Side-chain swaps in a minibinder against thioredoxin-dependent peroxiredoxin

Target, thioredoxin-dependent peroxiredoxin: MSAGNAQIGKPAPDFTATAVMPDGQFKDLKLSDYRGKYVVFFFYPLDFTFVCPTEIIAFSDRVEEFKKLNTEVIAASVDSHFSHLAWTNSPRKDGGLGPMKIPLVSDTRHTISKDYGVLKEDEGISFRGLFIIDEKGILRQITINDLPVGRSVDETLRLVQAFQHTDKYGEGEFS

Starting minibinder: MDEEFLEELRELARYFRRVQKRILSSGEDDEEIERQLRRARRELIRRFDELQRRYEAEQRARQ

The two are predicted to dock like this:
């Protein structure tokens, strides 16, 4: 169980932080600006690790499938936005991300990771956490893994679709 | 971001890739390779922090 402020059924912790945008520009990204859309927000431990960033790349390569569901995808780590930018300029064949179609948020103060309950305090890095936040900013799903397992684009898409169906059914289907 | 800083980031990342390749092809055992890769990454991140501080100081000086 995460120890942060992230609780299913409650507003997801808000934040403003610098992100590297898909066009390569730095922009301050505020979570509450995403009202009206679902958000898939996930953490990864570190930039420039020597483990293949296959999951991060898969979410980026398939981001249009989320956008068709009125859903945005955002990633974060504790590294600076300068590190993020450099990693996107590293070829995938060398373990880099290459060009990314999703924003990469910089959590250098660790406050976002702490608020979401994914900060490894002793190491100053994040667990692999994935959060689904609905159109009203309410946290609907928490997935946190210590190991590099279990975060698939297909499962995340299925969950978003399931929540959206429930939203629609509950809002008007009993008339 | 000005082009000079962007090119410095790219050059630092290219240098790191060369160091990474040397470590991986060094012939050392896996434990030593991992130790050297972690050390190299820490140094890379330190250099990115230095570049960021310089960029921020230059932006303030332009006011």
């Amino acid at each position: 169980m995460s120890a942060g402020n992230a609780q299913i059924g409650k507003p997801a912790p808000d934040f403003t932080a610098t992100a590297v945008m898909p066009d390569g520009q730095f922009k301050d990204l505020k979570l509450s600006d995403y009202r009206g859309k679902y958000v898939v927000f996930f953490f990864y431990p570190l930039d420039f690790t020597f483990v293949c960033p296959t999951e991060i790349i898969a979410f980026s390569d398939r981001v249009e499938e989320f956008k068709k569901l009125n859903t945005e995808v955002i990633a974060a780590s504790v590294d600076s936005h300068f590190s993020h930018l450099a990693w996107t300029n590293s070829p995938r064949k060398d373990g880099g991300l290459g060009p990314m179609k999703i924003p990469l948020v910089s959590d250098t103060r660790h406050t976002i990771s702490k608020d979401y309950g994914v900060l490894k305090e002793d190491e100053g890095i994040s667990f692999r956490g994935l959060f689904i936040i609905d159109e009203k900013g309410i946290l609907r799903q928490i997935t946190i893994n210590d190991l590099p397992v279990g975060r698939s684009v297909d499962e995340t898409l299925r969950l978003v679709q399931a929540f959206q169906h429930t939203d629609k059914y509950g809002e008007g289907e009993f008339s | 971001m000005d082009e000079e800083f962007l090119e410095e980031l790219r050059e630092l990342a290219r240098y790191f890739r060369r160091v990474q390749k040397r470590i991986l092809s060094s012939g050392e055992d896996d434990e030593e390779i991992e130790r050297q890769l972690r050390r190299a990454r820490r140094e890379l991140i330190r250099r990115f922090d230095e570049l960021q501080r310089r960029y921020e100081a230059e932006q303030r000086a332009r006011q």

All structures and outcomes here were computed rather than measured, so any statement about binding is a prediction from a modeled interface.

1. The first round swapped binder Phe48 to Tyr and Gln52 to Val, both in helix 2. The starting design had no reliable placement on the target, so neither old residue had known partners. The variant scored below the start, which remained the current lead. Adding a hydroxyl to the ring and replacing an amide with a branched hydrocarbon left the placement uncertain, so contacts could not explain the drop.

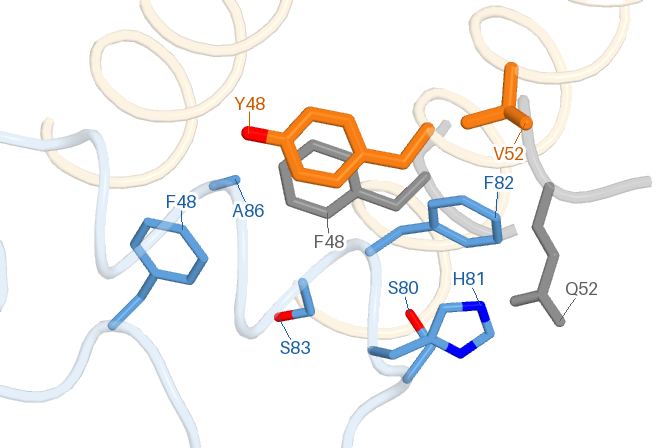
Binder Phe48 to Tyr and Gln52 to Val near target Phe48, Phe82, Ser83 and Ala86, with old side chains gray, new ones orange and target residues blue. Only one of the repeated predictions is pictured each time, with dashes for its possible hydrogen bonds; the text goes by what most predictions agree on, which may be fewer bonds.

2. Binder Ala13 to Pro in helix 1 came with Arg41 to Glu in helix 2, again at positions without established contacts. This pair scored below the current lead and did not dock convincingly. Proline lacks the backbone NH that a helix needs and may have distorted helix 1, though its effect could not be separated from the charge reversal.

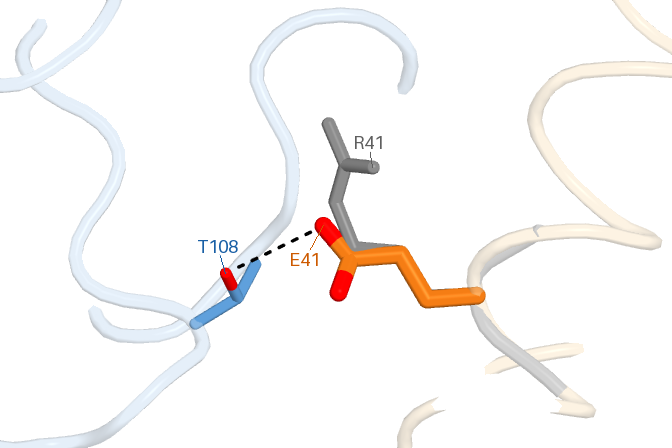
Binder Arg41 to Glu near target Thr108, with the old binder laid onto the new pose.

3. Next came binder Phe16 to Tyr in helix 1 and Asp49 to Pro in helix 2, neither of which had a dependable partner. The result was a score below the current lead, with the binding mode still unresolved. A proline inside helix 2 was a plausible cause, but only on general grounds.

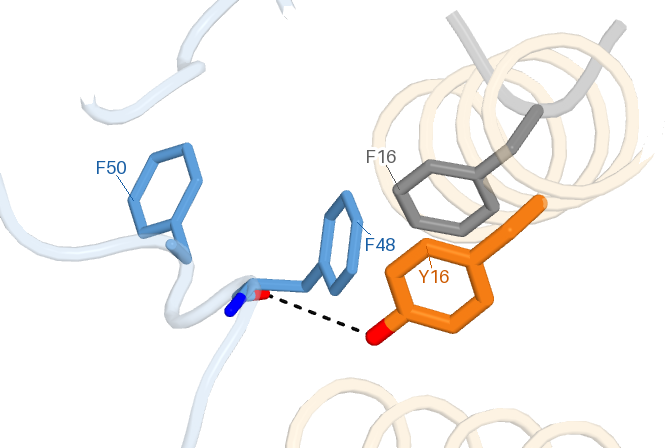
Binder Phe16 to Tyr beside target Phe48 and Phe50.

4. Both swaps fell in binder helix 1, Arg10 to Gln and Phe16 to Ser, where the contacts were still unknown. The design scored below the current lead. It gave up a positive charge and a large hydrophobic ring, and no trustworthy pose emerged to show which mattered.

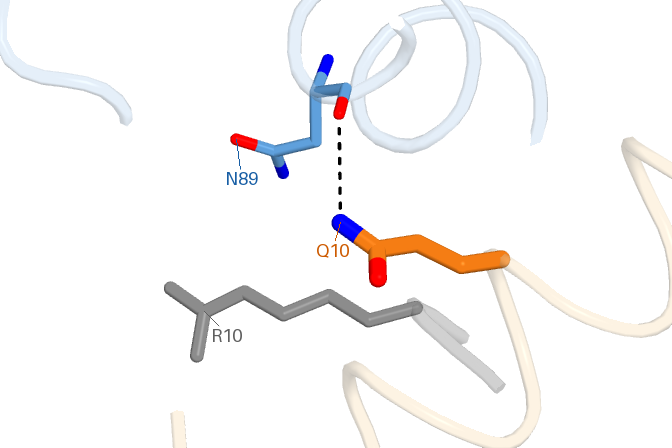
Binder Arg10 to Gln beside target Asn89.

5. In binder helix 2, Asp49 to Asn was paired with Gln52 to Met. Neither original residue had a defined place against the target. Together they scored below the current lead. Removing a charge and adding a flexible hydrophobic side chain did not settle the docking, and the reason for the decline was unclear.

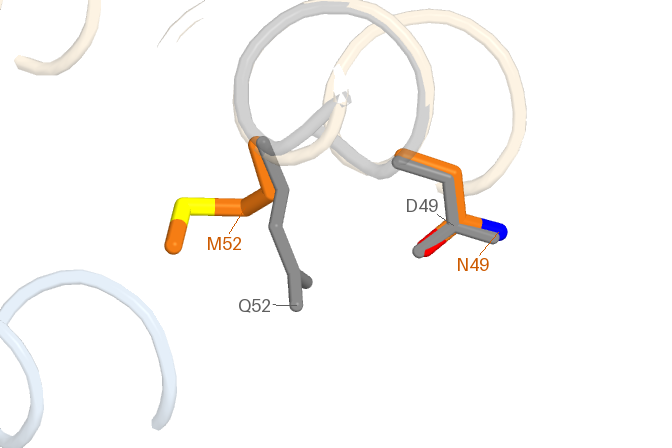
Binder Gln52 to Met and Asp49 to Asn, with the old binder laid onto the new pose and no target residue close enough to draw.

6. This round took binder Arg41 to Val and Tyr55 to Leu, two helix 2 positions with no assigned partners. It scored below the current lead and again lacked a credible pose. Both swaps traded hydrogen-bonding groups for smaller hydrocarbons, and valine is a poor helix former, but no contacts were available to test either explanation.

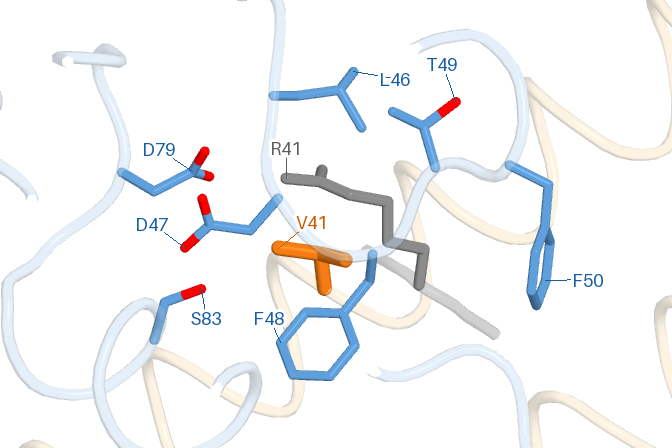
Binder Arg41 to Val near the target loop from Leu46 to Phe50, with target Asp79 and Ser83.

7. Binder Arg41 to Gln was combined with Gln52 to Met, both in helix 2 and still without known contacts. The combination scored below the current lead, its position on the target undetermined. Every variant so far that replaced either residue had lost ground, although none had changed one alone.

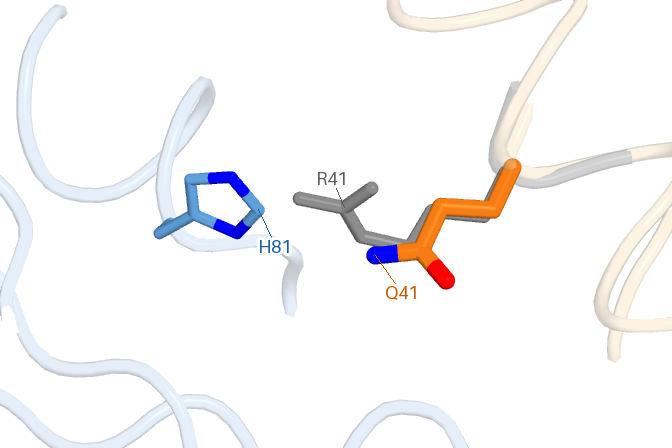
Binder Arg41 to Gln near target His81, with the old binder laid onto the new pose.

8. The swaps were binder Leu24 to Ala in helix 1 and Ile45 to Met in helix 2, where the old side chains had no established partners. This design scored far above the start and became the current lead. It now docked in a well-defined way, with Ala24 against target Phe50 and Met45 against target Phe48, Asp79 and Ser83. Alanine may have made room for the Phe50 ring, while unbranched methionine may have reached into a space that isoleucine fitted poorly. Both were carried forward, and the credit could not be divided between them.

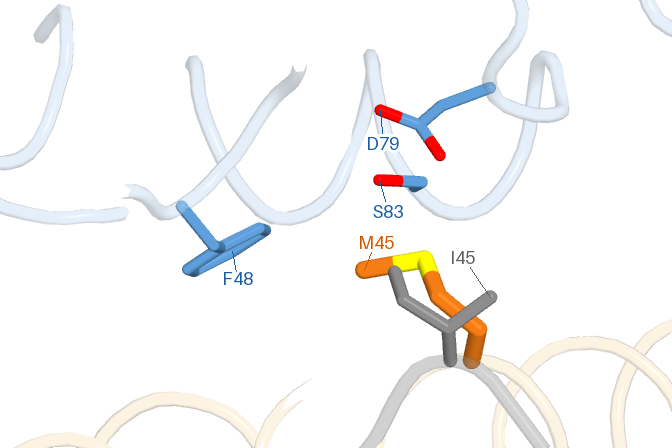
Binder Ile45 to Met among target Phe48, Asp79 and Ser83.

9. Binder Phe16 to Val and Gln52 to Lys were tried next. From helix 1, Phe16 had rested against target Phe48, and from helix 2, Gln52 had lain against target Phe82. The pair scored far below the current lead, and the defined pose disappeared. Valine probably covered much less of the target ring than phenylalanine had, and lysine brought a charge next to another aromatic residue. Either could have contributed.

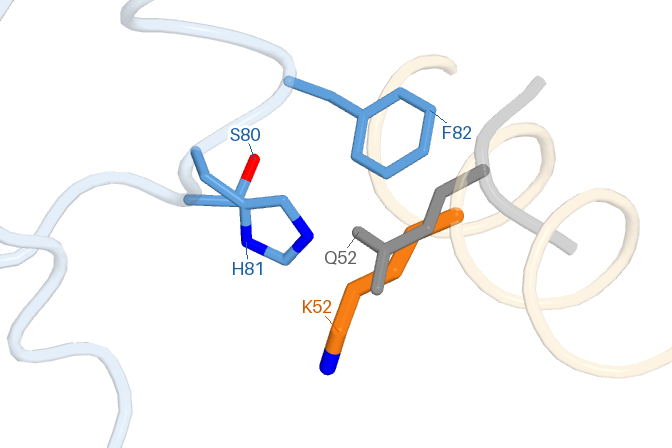
Binder Gln52 to Lys near target Ser80, His81 and Phe82.

10. Binder Leu6 to Ile accompanied Gln20 to Leu, both in helix 1. Leu6 had touched target Leu85, while Gln20 had hydrogen-bonded to the backbone of target Phe48 and Thr49 and leaned on Phe50. The score fell far below the current lead, and no dependable placement survived. Leucine has no side-chain group that can bond to a backbone, so the swap at 20 may have removed an anchor on that loop. The altered branching at 6 could also have hurt.

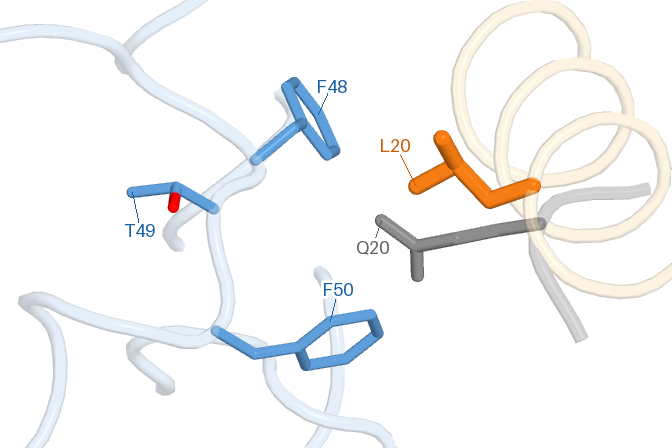
Binder Gln20 to Leu beside target Phe48, Thr49 and Phe50.

11. This round made binder Glu4 to Asp and Phe48 to Leu. Glu4, in helix 1, had no lasting contact, whereas the binder's Phe48 had sat against the target's Phe48, Phe82, Ser83 and Ala86. The variant scored about level with the current lead and was not kept. Asp4 stayed out of the interface, and Leu48 retained target Ser83 and Ala86 but lost the aromatic partners. Binder Arg10 gained contact with target Asn89, and binder Arg41 with target Phe48, which may have offset the smaller side chain.

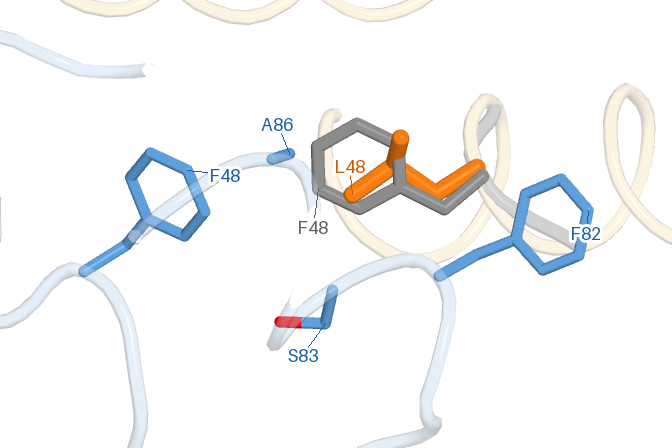
Binder Phe48 to Leu among target Phe48, Phe82, Ser83 and Ala86.

12. Binder Lys21 to Leu in helix 1 went in with Leu51 to Ile in helix 2. Lys21 had made no consistent contact, and Leu51 had touched target Phe82. The design scored above the current lead and replaced it, so both swaps were carried forward. Leu21 just grazed target Phe50, Ile51 stayed against target Phe82, and binder Arg10 settled against target Asn89. A more hydrophobic rim beside Phe50 or a better fit at Phe82 might have helped, but these modest changes only partly explained the gain.

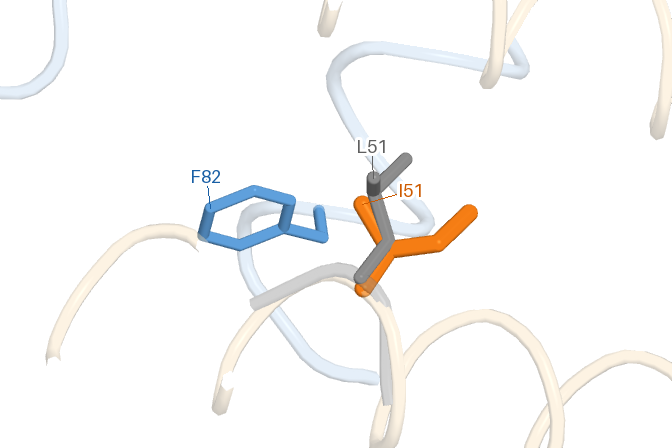
Binder Leu51 to Ile beside target Phe82.

13. In binder helix 2, Leu44 to Ile was paired with Asp49 to Gly. Leu44 had pressed against target Phe48, and Asp49 had only brushed target Ser80. This variant scored below the current lead. Neither new residue held a steady contact, and binder Met45 lost target Asp79, although binder Arg17 picked up target Phe50. Isoleucine branches closer to the backbone and apparently missed the ring that leucine had reached. Glycine may also have loosened the helix.

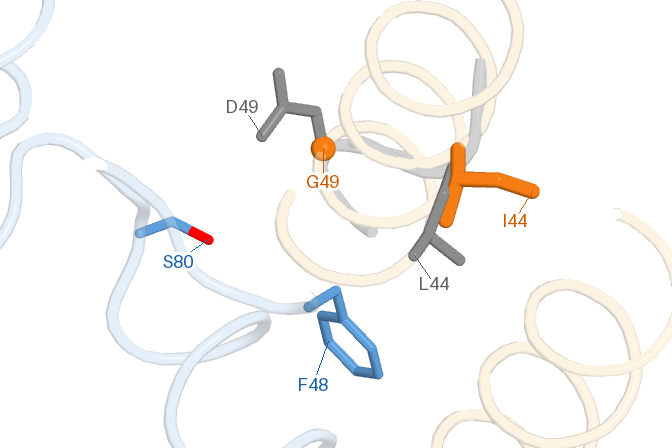
Binder Leu44 to Ile and Asp49 to Gly near target Phe48 and Ser80.

14. The swaps here were binder Leu6 to Gln in helix 1 and Gln52 to Arg in helix 2. The old residues had met target Leu85 and Phe82, respectively. The pair scored below the current lead. Gln6 left Leu85 and hydrogen-bonded to target Asn89, while binder Arg10 lost its own bond to that residue, and Arg52 remained against Phe82. The design seemed to have given up a hydrophobic contact merely to exchange one hydrogen bond for another, though the added charge at 52 may have played a part.

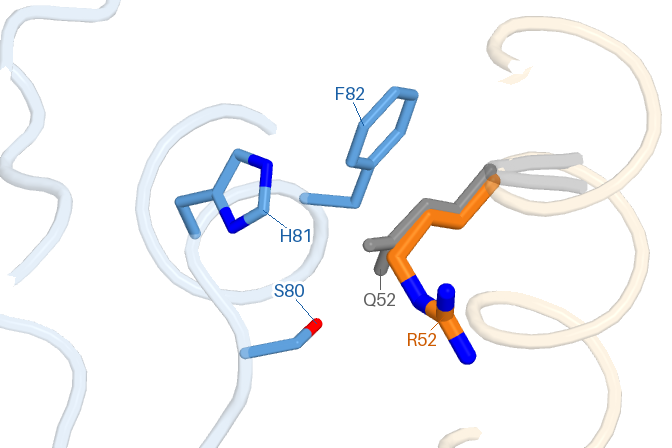
Binder Gln52 to Arg near target Ser80, His81 and Phe82.

15. Binder Gln20 to Arg was tried with Phe48 to Leu. In the current lead, Gln20 had bonded to the backbone of target Phe48 and touched Phe50, and binder Phe48 had contacted target Phe48, Ser83 and Ala86. The result scored below the current lead. Arg20 still touched Phe50 but bonded to the backbone of target Asp94, where binder Arg17 exchanged its backbone bond for a salt bridge. Leu48 kept only target Ser83, binder Ala24 lost target Phe50, and binder Met45 lost target Asp79. Because the same leucine had been tolerated in round 11, suspicion fell on arginine being too long for the Phe48 loop, although the background had changed since then.

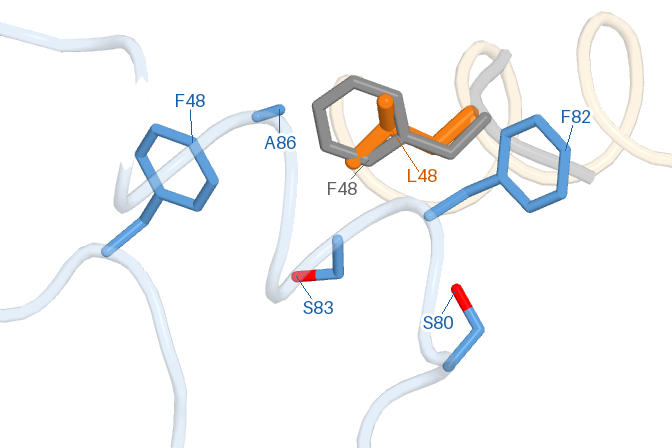
Binder Phe48 to Leu near target Phe48, Phe82, Ser83 and Ala86.

16. Binder Arg10 to Asn and Gln20 to Ile both altered helix 1. Arg10 had lain along target Asn89 and hydrogen-bonded to it, and Gln20 had held the backbone of target Phe48 next to Phe50. The design scored far below the current lead and could no longer be placed reliably. Asparagine may have been too short to reach Asn89, and isoleucine could not supply the backbone bond. The parallel with round 10 suggested that position 20 needed a polar tip, though it was never swapped alone.

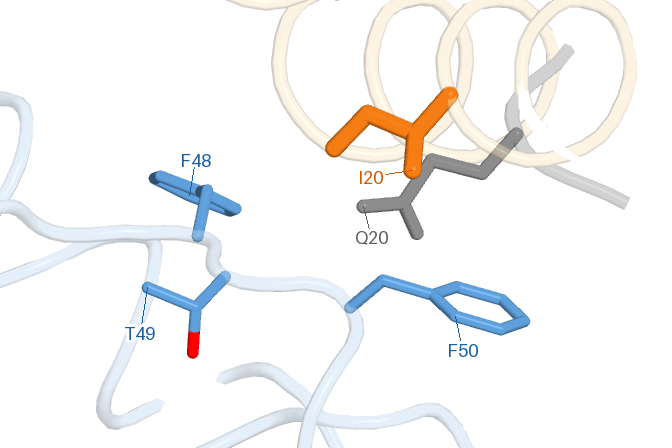
Binder Gln20 to Ile beside target Phe48, Thr49 and Phe50.

17. Binder Leu37 to Asp came with Arg41 to Gln, both in helix 2. Leu37 had rested on target Phe50. Arg41 had touched target Leu46, bonded to the backbone of Asp47 and formed a salt bridge with Asp79. The variant scored far below the current lead. Asp37 made no stable contact, and Gln41 kept Leu46 and bonded to the backbone of target Phe48, but the salt bridge was gone. Binder Met45 lost target Asp79 and Ser83, and binder Arg10 no longer lay against target Asn89. New contacts from binder Arg17 to target Gly95 and binder Phe48 to target Phe82 did not compensate. Stripping hydrophobic cover from Phe50 and making the binder more negative near an acidic patch were both likely costs.

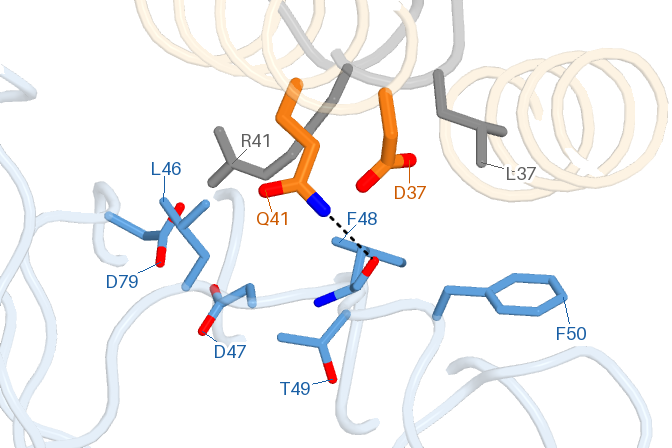
Binder Arg41 to Gln and Leu37 to Asp near the target loop from Leu46 to Phe50 and target Asp79.

18. This round swapped binder Ala13 to Val in helix 1 and Phe48 to Asn in helix 2. Both had touched target Phe48, and the binder's phenylalanine had also met target Ser83 and Ala86. The pair scored below the current lead. Val13 kept target Phe48 and added Ala86, Ser90 and Gly95, while Asn48 touched target Phe82 and bonded to the backbone of Phe82 and Ser83. Binder Leu6 gained target Asn89 and binder Arg14 gained target Asp94, but binder Arg17 lost its backbone bond to Asp94 and binder Met45 lost target Asp79. The added contacts evidently did not make a better fit, perhaps because valine shifted helix 1 or because an amide was a poor substitute in a hydrophobic spot.

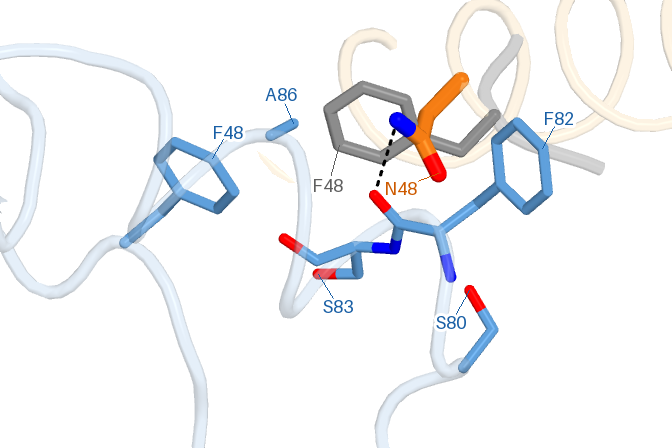
Binder Phe48 to Asn near target Phe48, Phe82, Ser83 and Ala86.

The best design overall came from round 12 and carried Leu24 to Ala, Ile45 to Met, Lys21 to Leu and Leu51 to Ile. It scored far above the start and had a confidently predicted interface.

Final minibinder: MDEEFLEELRELARYFRRVQLRIASSGEDDEEIERQLRRARRELMRRFDEIQRRYEAEQRARQ

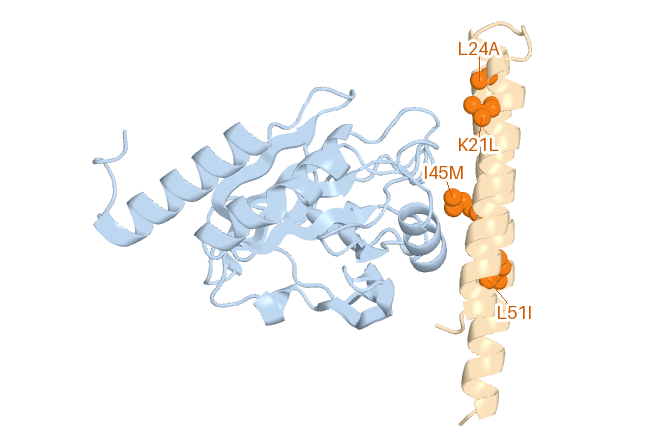
The whole final complex, with the target pale blue, the binder pale orange and the side chains that differ from the start as orange spheres.

For this target, the predictions favored close hydrophobic cover of Phe48, Phe50 and Phe82. Target Phe48 was surrounded by binder Ala13, Phe16, Leu44, Met45 and Phe48, the last of which could be leucine in one background. Target Phe50 was met by a small Ala24 and a larger Leu37. The target helix carrying Phe82, Leu85 and Ala86 was covered by binder Met1, Leu6, Leu9, Phe48, Ile51, Gln52 and Tyr55.

Around that core, the predictions favored polar side chains of the right length: binder Gln20 for the backbone of target Phe48, Arg41 for target Asp79 and the Asp47 backbone, Arg10 for target Asn89, and Arg17 for the target Asp94 backbone. Since every swap came in a pair, these preferences remained inferences. On the binder, the predictions argued against hydrophobic residues or arginine at 20, losing the positive charge at 41, an acid at 37, smaller side chains at 16, polar replacements at 6 or 48, and proline or glycine within the helices.